Redesigning an Antibody Fv Against a Bacterial Smr/MutS Family Protein

The target is a bacterial protein of the Smr/MutS family, and the sequence shown may be only one domain of it.

Target sequence: MSKGHLQIDARIDLHGRRVADAHQAVHDFLKRAHGEGACVVLIVTGKGGARPGTGSAFSDGEIGILRRQAPLWLADPRLRHVVAAFGEASPTHGGAGALYVRLRRR

The site has three parts: a strand from Ala10 to Asp13, a helix from Asp21 through Arg32 to Glu36, and loops around Asp9, Gly16 to Arg18, and Gly37 to Ala38. Charge is dense here. Arg11, Arg17, Arg18 and Arg32 sit among Asp9, Asp13, Asp21, Asp28 and Glu36, with a greasy patch at Ala10, Phe29 and Ala33.

The binder is an antibody Fv, with a heavy and a light variable domain. Residues are numbered sequentially along each chain.

Starting design: VH: QVQLQQSGPELVKPGASVKISCKASGYTNTFQFMNWVKQRPGQGLEWIGRINLKNGYINYSEKFKGKATLTADKSSSTAYMHLSSLTSVDSAVYFCARDDNENYPEGLLAYWGQGTSVTVSS VL: DILLTQSPAILSVSPGERVSLSCRASQSVYDYLHWYQQRTNGSPRPLIKYTYQLASGIPSRFSGSGSGTDFTLNINSVESEDIADYFCQQGYSPSTTFGAGTKLELK

Backbone model:
């Protein structure tokens, strides 16, 4: 049962950020956290109100975009030396609205 | 709620040193920076530096290297700033300020102390 | 260091007026632009975070806009409690910086 006892070394909350700004923020965050020796970090995207088949507020639609886009950003080849793995966070750390990211050792 | 309590006012002579404390409550153990900010009377805000309370890493503004020294005591959740070789331009209110832990590397100063007045007079 | 230029330095307005305060960065800071309010003898407090997000406890008459290098703080109907200094701050660089401030006063 490894999910519930991960030590989170750093966190960034992308909720309410525009997509382009959030993309830049994720890159900046991961490079800096990796350089400072973080091992596991948390990226909070929010769950989004734009689940398939639901009506949602305008801001909720943008949150859904962040949730869908963040995994693609983590797969960026420029981050291959930084990102070892990532996956959905436990319910305690935000579930579908957040991602654990394991960083490579230097 | 995070609260930051700073040490009291200081009246010192030129050439002296002073050490200001900032005690935090409501602390969490993620990447947390305690920042220090200077404000001269009627002037704007100048960032001095920050210390990571978890691992002790420090970033200084170039302007304050050699003037300010940042330390912390994790067991008491207290950050310190030592100011050396004081002159009249060092007379100011000094604030500690802390991020909200959730927005790294954005530099947001979410919580501020009440300020510590330092007066350098001959 | 990233220079932040605030204008105007002093703004005098009548109660109920709409005001806009400018902050310009010497290079892009993306959305890492924060606004603070400081009343006389008080500590600064967050007002707007990440360009446009209202900080906790701040009235909805405040709003922020902009991106990159050009940012604006708006107050859609000034109240007497809004008399204060307003500072922008960039959090993009490891060496964070502040603007010189705008002093808001009522006529």
């Amino acid at each position: 049962m490894s999910k519930g006892h991960l030590q989170i070394d750093a966190r960034i909350d992308l909720h309410g950020r525009r997509v382009a700004d959030a993309h830049q923020a994720v890159h900046d965050f991961l490079k800096r956290a990796h350089g400072e020796g973080a091992c596991v970090v948390l990226i909070v995207t929010g769950k989004g109100g734009a689940r398939p088949g639901t009506g949602s507020a305008f801001s909720d639609g943008e949150i859904g975009i962040l949730r869908r886009q963040a995994p693609l950003w983590l797969a960026d080849p420029r981050l291959r030396h930084v990102v070892a793995a990532f996956g959905e966070a436990s319910p305690t750390h935000g579930g579908a609205g957040a991602l654990y990211v394991r960083l490579r050792r230097r | 709620q995070v609260q930051l309590q700073q040490s009291g006012p200081e009246l010192v002579k030129p050439g002296a040193s002073v050490k200001i404390s900032c005690k935090a409550s409501g602390y969490t153990n993620t990447f947390q920076f305690m920042n220090w900010v200077k404000q001269r009377p009627g002037q704007g805000l100048e960032w001095i530096g920050r210390i990571n309370l978890k691992n002790g890493y420090i970033n200084y503004s170039e302007k304050f290297k050699g003037k300010a020294t940042l330390t912390a005591d994790k067991s008491s959740s207290t950050a310190y700033m030592h100011l050396s070789s004081l002159t009249s331009v060092d007379s100011a209110v000094y604030f500690c300020a802390r991020d909200d832990n959730e927005n790294y590397p954005e530099g947001l100063l979410a919580y501020w102390g009440q300020g510590t007045s330092v007066t350098v007079s001959s | 260091d990233i220079l932040l230029t605030q204008s105007p330095a002093i703004l005098s307005v009548s109660p109920g007026e709409r005001v806009s305060l400018s902050c310009r960065a010497s290079q892009s800071v993306y959305d890492y632009l924060h606004w603070y309010q400081q009343r006389t003898n008080g500590s600064p407090r967050p007002l707007i975070k990440y360009t446009y997000q209202l900080a906790s406890g701040i009235p909805s008459r405040f709003s922020g806009s902009g991106s990159g290098t050009d940012f604006t703080l708006n107050i859609n109907s000034v109240e007497s409690e809004d008399i204060a200094d307003y500072f922008c701050q960039q959090g993009y660089s490891p060496s964070t910086t502040f603007g010189a401030g705008t002093k808001l006063e009522l006529k």

Structures and outcomes alike are model predictions, not experimental results. Each design below is compared with the incumbent, the best design so far, and replaces it only if it is predicted to bind better.

1. Problem: Three substitutions are made in the starting design: heavy glutamate 102 to asparagine, light aspartate 31 to serine and light tyrosine 92 to arginine. Do they impair binding of this binder to the target? Solution: No, binding is predicted to improve greatly, and this design becomes the incumbent. In the model, heavy Asn102, in the third heavy loop, hydrogen-bonds to target Arg11 and pairs backbone to backbone with Asp13. Light Ser31 rests against Asp21, and the backbone of light Arg92 hydrogen-bonds to Arg32. The starting design has no reliable predicted pose, so there are no earlier contacts to compare, and the gain belongs to the three together.

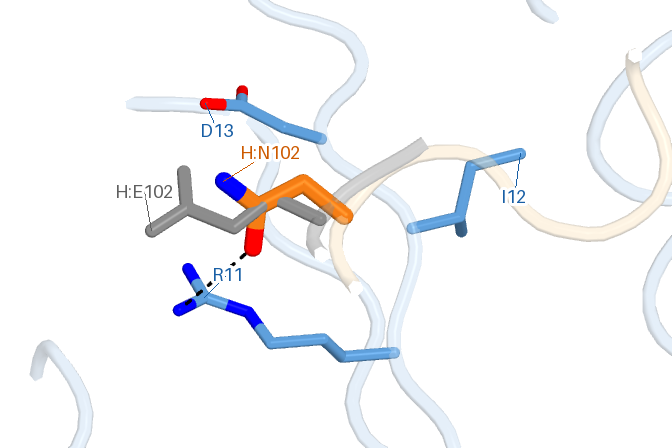
Heavy glutamate 102 to asparagine, near target Arg11, Ile12 and Asp13; the old side chain is gray, the new one orange and the target's residues blue. Throughout, dashed lines are the polar contacts of just the one model drawn; a bond that most other predictions lack is treated as absent in the text.

2. Problem: Next come heavy asparagine 101 to proline, glutamate 106 to glutamine and glycine 107 to tyrosine, with light threonine 96 to valine. Does the binder become less sticky toward the target? Solution: No, it is predicted to become stickier, and it is the new incumbent. Heavy Glu106 forms a salt bridge with target Arg17; Gln106 hydrogen-bonds to Arg17 instead and also lies against Ile12. Heavy Tyr107 covers Arg32, where glycine has no steady contact. Positions 101 and light 96 contribute little contact before or after. A plausible inference is that the tyrosine ring adds useful surface over Arg32, though nothing here isolates it.

3. Problem: Take heavy tyrosine 104 to arginine and tyrosine 107 to tryptophan, with light serine 31 to arginine and arginine 92 to isoleucine. Relative to the incumbent, would they raise or lower binding? Solution: Lower it, by a large predicted margin; the incumbent stays. Its heavy Tyr104 lies against target Ala10, Phe29 and Ala33 and hydrogen-bonds to Glu36, while Tyr107 covers Arg32. The variant has no dependable pose, so its new contacts cannot be read. Arginine at 104 may suit the greasy patch less well than an aromatic ring, but four changes share the result.

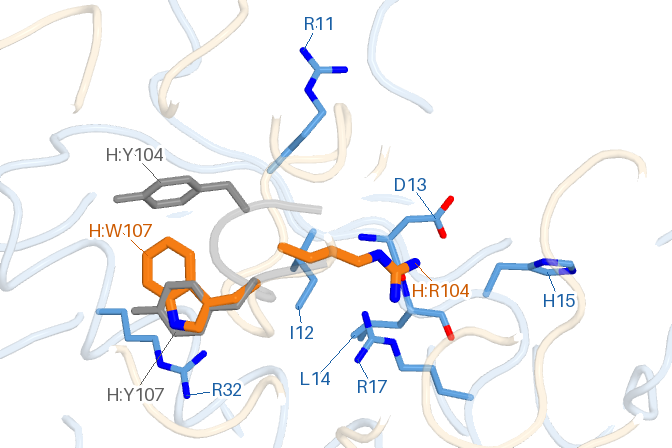
Heavy tyrosine 104 to arginine and tyrosine 107 to tryptophan, laid onto the earlier design's pose, near target Arg11, Asp13, Arg17 and Arg32.

4. Problem: Now heavy asparagine 102 and tyrosine 107 both go to serine, light tyrosine 30 to glycine and light tyrosine 52 to asparagine. Is this likely to be harmful to binding? Solution: Yes, it is predicted to be very harmful, and the incumbent stays. Light Tyr52 had touched target Arg17, Arg18 and Asp21, light Tyr30 had covered Gln24, and heavy Tyr107 had covered Arg32. None of the four replacements keeps a steady contact, and the pose shifts. Heavy Arg50 gains a salt bridge with Glu36, evidently not enough to compensate. The likely reason is the combined loss of side-chain surface, three aromatic rings included.

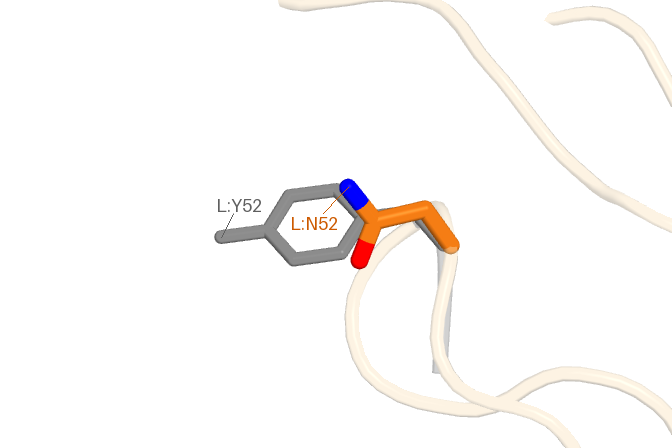
Light tyrosine 52 to asparagine, with the old binder laid onto the new pose; no target residue is close enough to be drawn.

5. Problem: This design carries heavy asparagine 102 to tyrosine and asparagine 103 to aspartate, plus light tyrosine 52 to glutamine and glutamine 53 to threonine. Do they impair binding? Solution: Yes, the model expects much weaker binding, so the incumbent remains. Heavy Tyr102 still touches target Arg11 but loses the backbone pairing with Asp13. Heavy Asn103 had hydrogen-bonded to Arg17 and to the backbone of Asp13; Asp103 scarcely meets Arg11. Both light replacements lose their steady contacts, at Arg17, Arg18 and Asp21 for position 52 and at Gly16 for 53. The inference is a joint loss of hold on both chains.

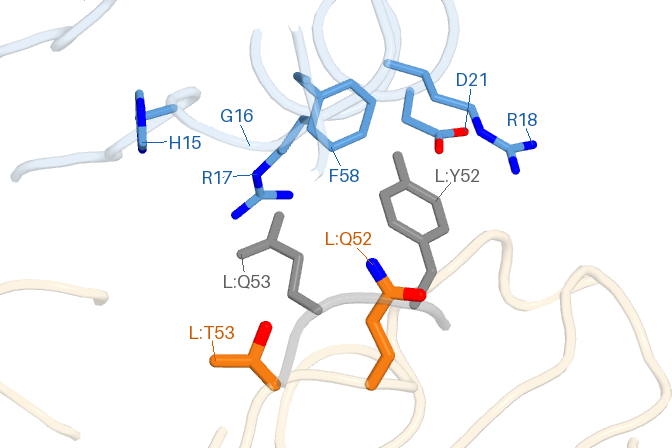
Light tyrosine 52 to glutamine and glutamine 53 to threonine, near target Gly16, Arg17, Arg18 and Asp21.

6. Problem: Consider heavy threonine 30 to tyrosine, heavy asparagine 52 to lysine and light tyrosine 52 to glutamine. Does the binder become less sticky? Solution: Yes, less sticky by prediction, and the incumbent stays. The heavy changes look good on paper: Tyr30 spreads from target Asp9 onto Ile8 and Arg11, and Lys52 turns a hydrogen bond with Glu36 into a salt bridge. However, heavy Lys54 loses its salt bridge with Asp9, and light Gln52 keeps only a hydrogen bond to the backbone of Gly16. Glutamine has no ring to lay over Arg17 and Arg18, which may contribute.

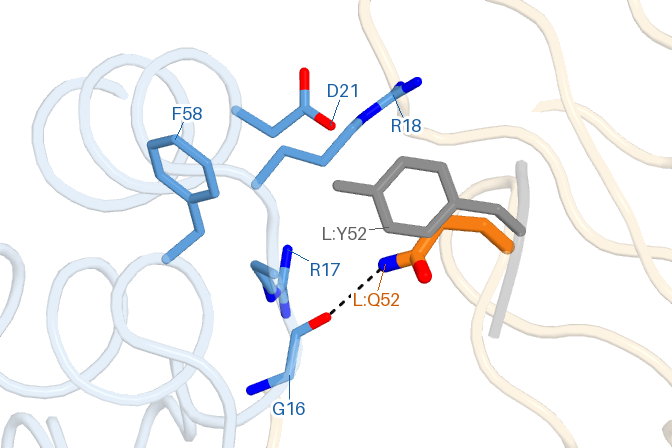
Light tyrosine 52 to glutamine, with target Gly16, Arg17, Arg18 and Asp21.

7. Problem: Here heavy proline 101 becomes aspartate, heavy glutamine 106 becomes glutamate and light tyrosine 30 becomes glycine. Would this raise or lower binding? Solution: Lower it, the model predicts, so the incumbent holds. Heavy Glu106 makes a salt bridge with target Arg17 but gives up Ile12. Position 101 is marginal either way. Light Gly30 has no side chain with which to cover Gln24, and neighboring light Ser31 and Tyr32 lose contacts too. Light Arg92 gains a salt bridge with Asp28. Which change matters most is unresolved.

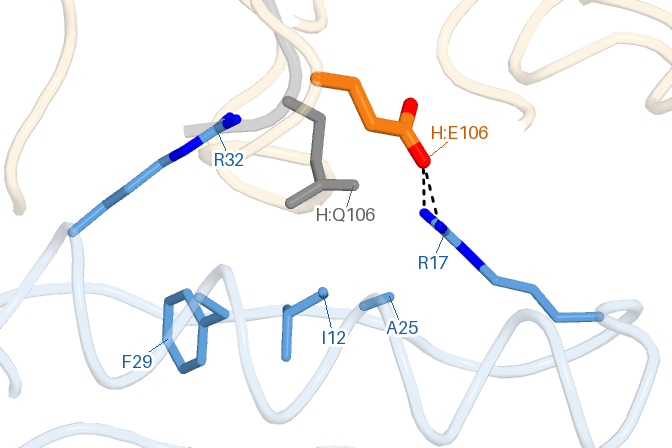
Heavy glutamine 106 to glutamate, near target Ile12, Arg17, Ala25, Phe29 and Arg32.

8. Problem: The substitutions are heavy phenylalanine 33 to histidine, proline 105 to glycine and leucine 108 to alanine, with light threonine 51 to alanine. Are they likely to be harmful? Solution: No, they are predicted to be beneficial, and this design becomes the incumbent. Heavy Phe33 only lies against target Glu36, whereas His33 hydrogen-bonds to it; a polar ring plausibly suits an acid better. Gly105 gives up proline's contact with Phe29 and Arg32 but keeps its backbone hydrogen bond to Arg32. Neighboring Tyr104 now also reaches Arg32. Heavy 108 and light 51 have no steady contact before or after.

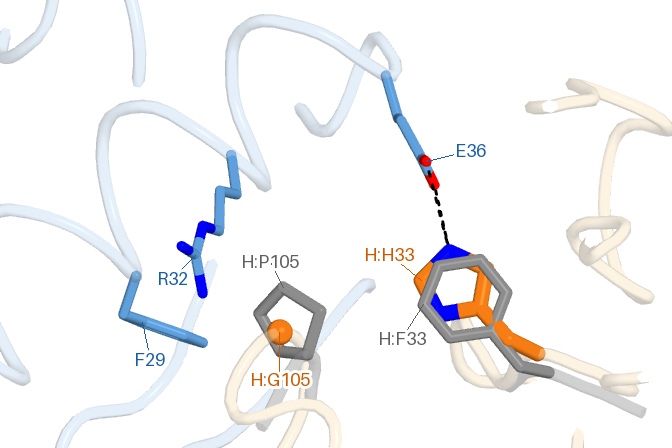
Heavy proline 105 to glycine and phenylalanine 33 to histidine, with target Phe29, Arg32 and Glu36.

9. Problem: Next, heavy asparagine 102 goes to glycine, asparagine 103 and tyrosine 104 both go to methionine, and light tyrosine 52 goes to isoleucine. Do these impair binding? Solution: Yes, severely, according to the prediction; the incumbent stays. Heavy Gly102 retains the backbone pairing with target Asp13, and Met103 finds Ile12 and Arg17. But Met104 keeps only Ala10, losing Phe29, Arg32, Ala33 and the hydrogen bond to Glu36, and light Ile52 loses its steady contacts. Methionine has neither tyrosine's ring nor its hydroxyl, a likely part of the cost.

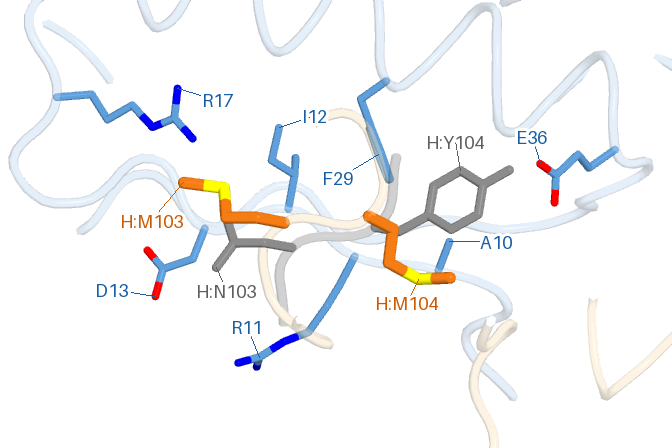
Heavy tyrosine 104 and asparagine 103 to methionine, near target Ala10, Ile12, Arg17, Phe29 and Glu36.

10. Problem: Try heavy proline 101 to aspartate, heavy asparagine 102 to tyrosine and light tyrosine 30 to phenylalanine. Does the binder become less sticky? Solution: No, about equally sticky by prediction, so the incumbent is kept. Heavy Tyr102 keeps its backbone pairing with target Asp13, hydrogen-bonds to Arg11 and reaches Val44, while neighboring Asn103 loses its hydrogen bond to the Asp13 backbone. Light Phe30 still covers Gln24, presumably because it keeps the ring and drops only the hydroxyl.

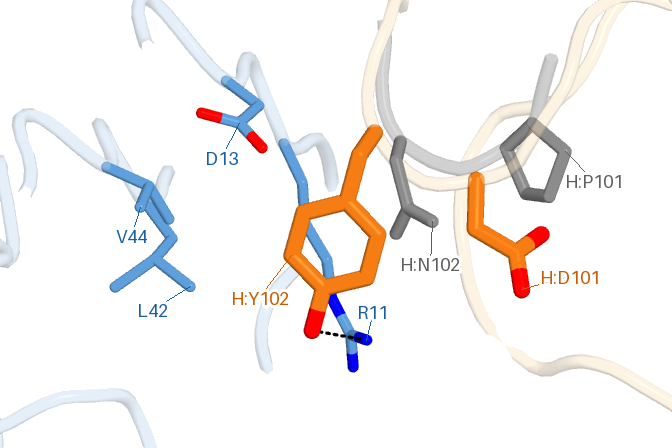
Heavy asparagine 102 to tyrosine and proline 101 to aspartate, near target Arg11, Asp13, Leu42 and Val44.

11. Problem: This design has heavy proline 101 to leucine, light serine 31 to threonine and light arginine 92 to isoleucine. Would it raise or lower binding? Solution: Lower it, with a large predicted drop, and the incumbent stays. Its light Arg92 forms a salt bridge with target Asp28 and a backbone hydrogen bond to Arg32. The variant's pose is too uncertain to show what replaces them. Isoleucine puts a greasy side chain in charged surroundings, a possible contributor, but the other two changes cannot be excluded.

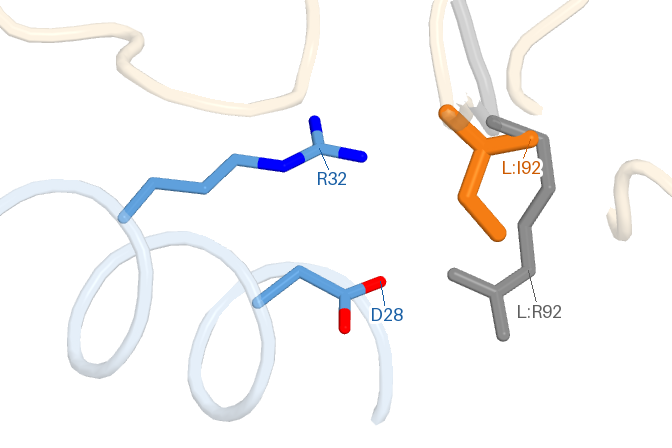
Light arginine 92 to isoleucine, laid onto the earlier design's pose, with target Asp28 and Arg32.

12. Problem: Heavy asparagine 29 and threonine 30 become aspartate, and light tyrosines 32 and 52 become asparagine. Is this likely to be harmful? Solution: No, likely neutral in the prediction; the incumbent remains. That is surprising, since light Asn32 loses target Gln24 and Asp28, and light Asn52 scarcely meets Gly16. Some contacts appear elsewhere: heavy Asp29 hydrogen-bonds through its backbone to Gln7, heavy Gln106 reaches Ala25, and light Ser67 hydrogen-bonds to Asp21. Whether these make up the difference, the contacts alone do not settle.

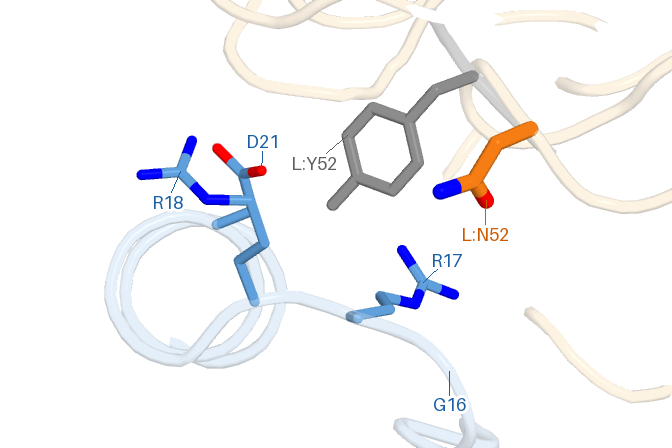
Light tyrosine 52 to asparagine, near target Gly16, Arg17, Arg18 and Asp21.

13. Problem: Now heavy asparagine 103 goes to serine, heavy glycine 105 to phenylalanine, light tyrosine 30 to alanine and light tyrosine 50 to phenylalanine. Do they impair binding? Solution: No, binding is predicted to be left about the same, and the incumbent stays. Heavy Ser103 keeps the hydrogen bond to the backbone of target Asp13, and light Phe50 still covers Arg17. Heavy Phe105 spreads over Phe29, Arg32, Ala33 and Glu36, but Tyr104 beside it loses Phe29 and light Ala30 loses Gln24. Gains and losses plausibly offset.

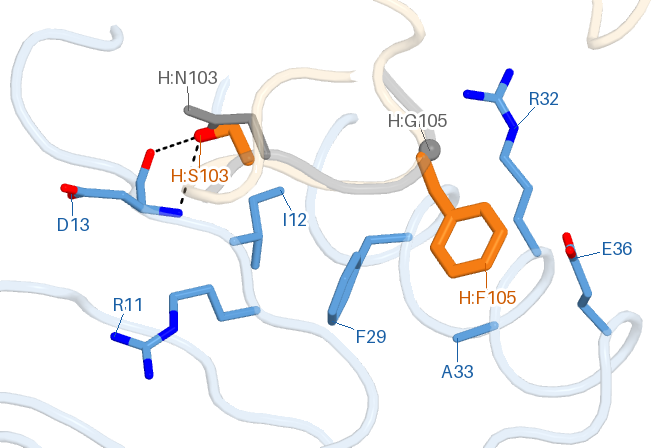
Heavy glycine 105 to phenylalanine and asparagine 103 to serine, near target Asp13, Phe29, Arg32, Ala33 and Glu36.

14. Problem: Four heavy changes come together: proline 101 to asparagine, asparagines 102 and 103 to tyrosine, and glutamine 106 to glutamate. Does the binder become less sticky? Solution: Yes, much less sticky by prediction, so the incumbent stands. Tyr102 loses the backbone pairing with target Asp13, and Tyr103 loses the hydrogen bond to that residue's backbone. Glu106 does gain a salt bridge with Arg17. Farther away, heavy Thr30 and Phe31 lose Asp9. A bulky tyrosine at 103 may crowd a spot that smaller polar residues fit.

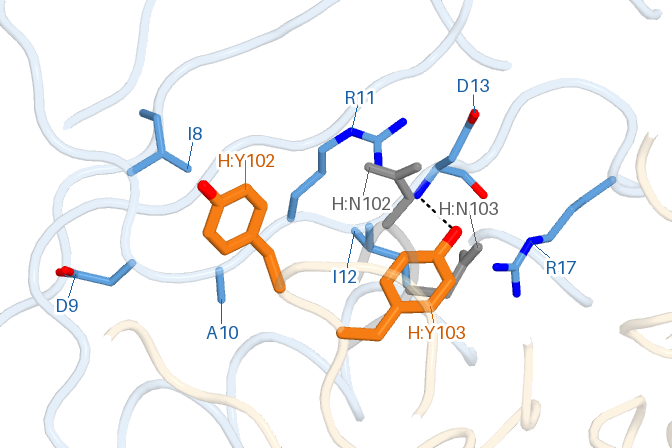
Heavy asparagines 103 and 102 to tyrosine, near target Asp9, Arg11, Ile12, Asp13 and Arg17.

15. Problem: Consider heavy tyrosine 57 to methionine, light tyrosine 30 to tryptophan and light arginine 92 to histidine. Would they raise or lower binding? Solution: Neither; the model expects little change, and the incumbent stays. Heavy Met57 still lies against target Glu36, and light Trp30 still covers Gln24. Light His92 keeps the backbone hydrogen bond to Arg32 but loses the salt bridge with Asp28. It also removes arginine's like charge near Arg32, so a lost attraction and a lost repulsion may roughly cancel.

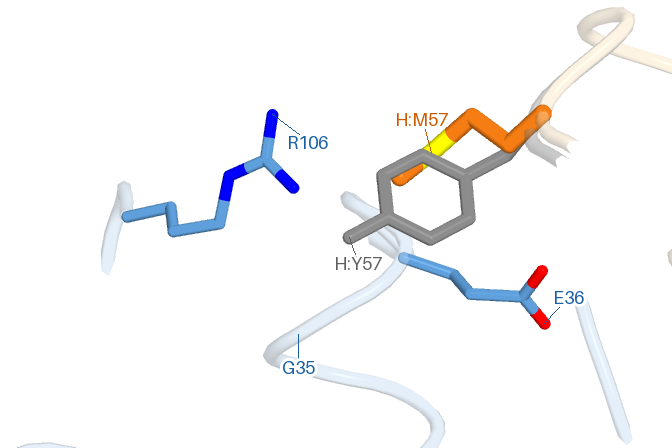
Heavy tyrosine 57 to methionine, near target Gly35, Glu36 and Arg106.

16. Problem: Here heavy phenylalanine 31 becomes tyrosine, asparagine 59 isoleucine, asparagine 103 aspartate and tyrosine 104 tryptophan. Is this likely to be harmful? Solution: No, likely neutral by prediction, and the incumbent is retained. Tyr31 keeps its backbone pairing with target Asp9 and adds hydrogen bonds to the backbone of Glu36, Gly37 and Ala38. Asp103 exchanges the Asp13 backbone for a salt bridge with Arg17. Trp104 still covers Ala10, Phe29, Arg32 and Ala33 but loses tyrosine's hydrogen bond to Glu36. Position 59 matters little to the contacts. Both large replacements remain aromatic, which may be why the interface holds.

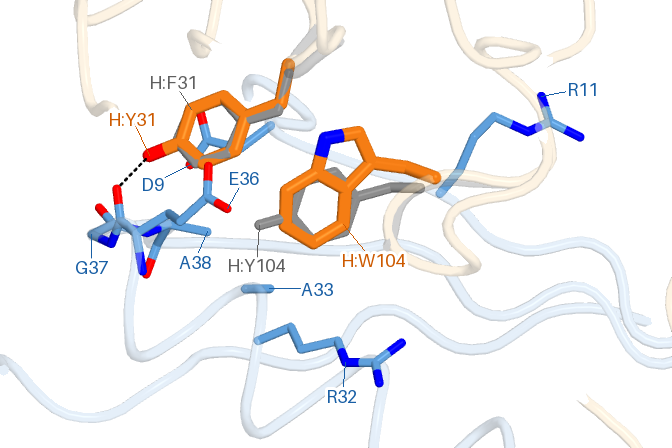
Heavy tyrosine 104 to tryptophan and phenylalanine 31 to tyrosine, near target Asp9, Arg32, Ala33, Glu36 and Gly37.

17. Problem: Heavy asparagine 29 goes to leucine, phenylalanine 31 to alanine and tyrosine 104 to asparagine, with light tyrosine 50 to serine. Do these impair binding? Solution: Yes, a large loss is predicted, and the incumbent stays. Heavy Ala31 hardly meets target Asp9 and leaves Glu36, Gly37 and Ala38. Heavy Asn104 keeps only its backbone pairing with Arg11, and light Ser50 lets go of Arg17. New contacts from heavy Arg50 and Tyr57 to Glu36 and Gly35 do not rescue it. Three aromatic rings vanish at once, the likeliest reason, though their shares are unknown.

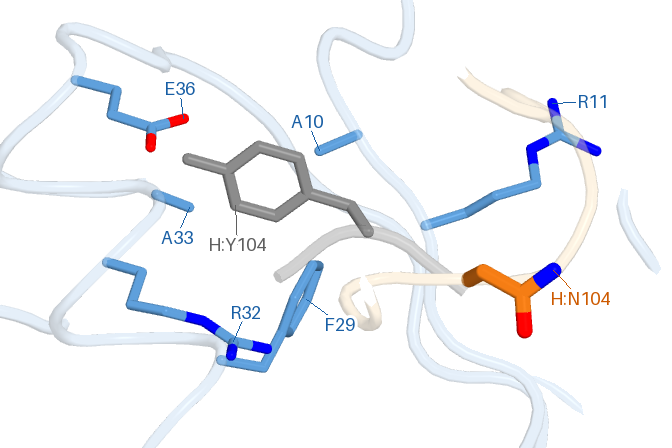
Heavy tyrosine 104 to asparagine, near target Ala10, Arg11, Phe29, Arg32 and Glu36.

18. Problem: Finally, heavy threonine 30 becomes asparagine, heavy asparagine 102 and glutamine 106 become glutamate, and light serine 31 becomes glutamate. Does the binder become less sticky? Solution: No, about equally sticky by prediction, so the incumbent is unchanged. Heavy Glu102 sits near target Asp13 and light Glu31 near Asp21, both like-charge pairings. Against that, heavy Glu106 forms a salt bridge with Arg17, and light Tyr50 gains contact with Asp21. These may balance the repulsion.

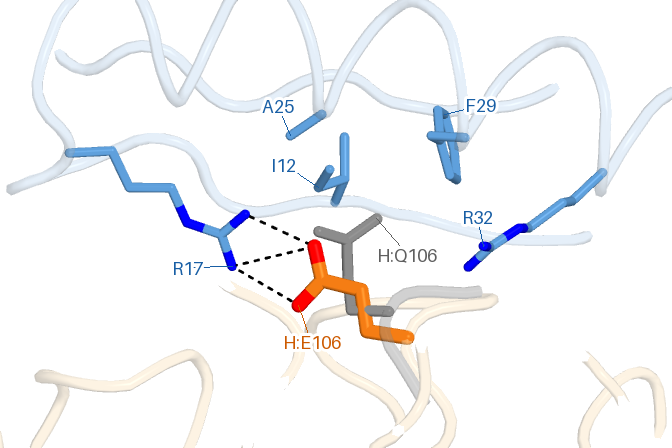
Heavy glutamine 106 to glutamate, with target Ile12, Arg17, Ala25, Phe29 and Arg32.

The overall best is therefore the eighth design, predicted to bind far better than the starting one.

Final design: VH: QVQLQQSGPELVKPGASVKISCKASGYTNTFQHMNWVKQRPGQGLEWIGRINLKNGYINYSEKFKGKATLTADKSSSTAYMHLSSLTSVDSAVYFCARDDPNNYGQYALAYWGQGTSVTVSS VL: DILLTQSPAILSVSPGERVSLSCRASQSVYSYLHWYQQRTNGSPRPLIKYAYQLASGIPSRFSGSGSGTDFTLNINSVESEDIADYFCQQGRSPSVTFGAGTKLELK

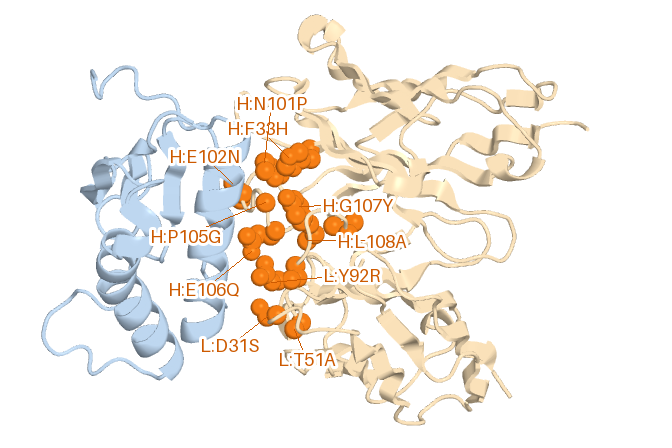
The whole final complex, target pale blue and binder pale orange, with the side chains that differ from the start as orange spheres.

What does this target want from a binder? The predictions favor a heavy chain that does much of the gripping. Position 104 wants a large aromatic: tyrosine and tryptophan hold over Ala10, Phe29, Arg32 and Ala33, while arginine, methionine and asparagine appear only in designs that fall far behind. Position 31 likewise favors phenylalanine or tyrosine over alanine. Histidine at 33 offers Glu36 a hydrogen bond. At 103, asparagine or serine can hold the Asp13 backbone; aspartate gives mixed results, and tyrosine and methionine sit in much weaker designs. Position 102 is more forgiving, and at 106 both glutamine and glutamate can engage Arg17. Tyrosine at 107 covers Arg32, while serine and tryptophan there appear only in losing groups.

On the light chain, tyrosine at 52 makes the richest contacts, with Arg17, Arg18 and Asp21, yet one design without it holds level, so it is favored rather than proven essential. An aromatic at 50 suits Arg17. Position 30 tolerates several side chains, and 92 seems to prefer arginine or histidine to isoleucine. Above all, avoid stripping several aromatic rings at once. Most of these lessons come from grouped substitutions, so each remains a lead to test singly.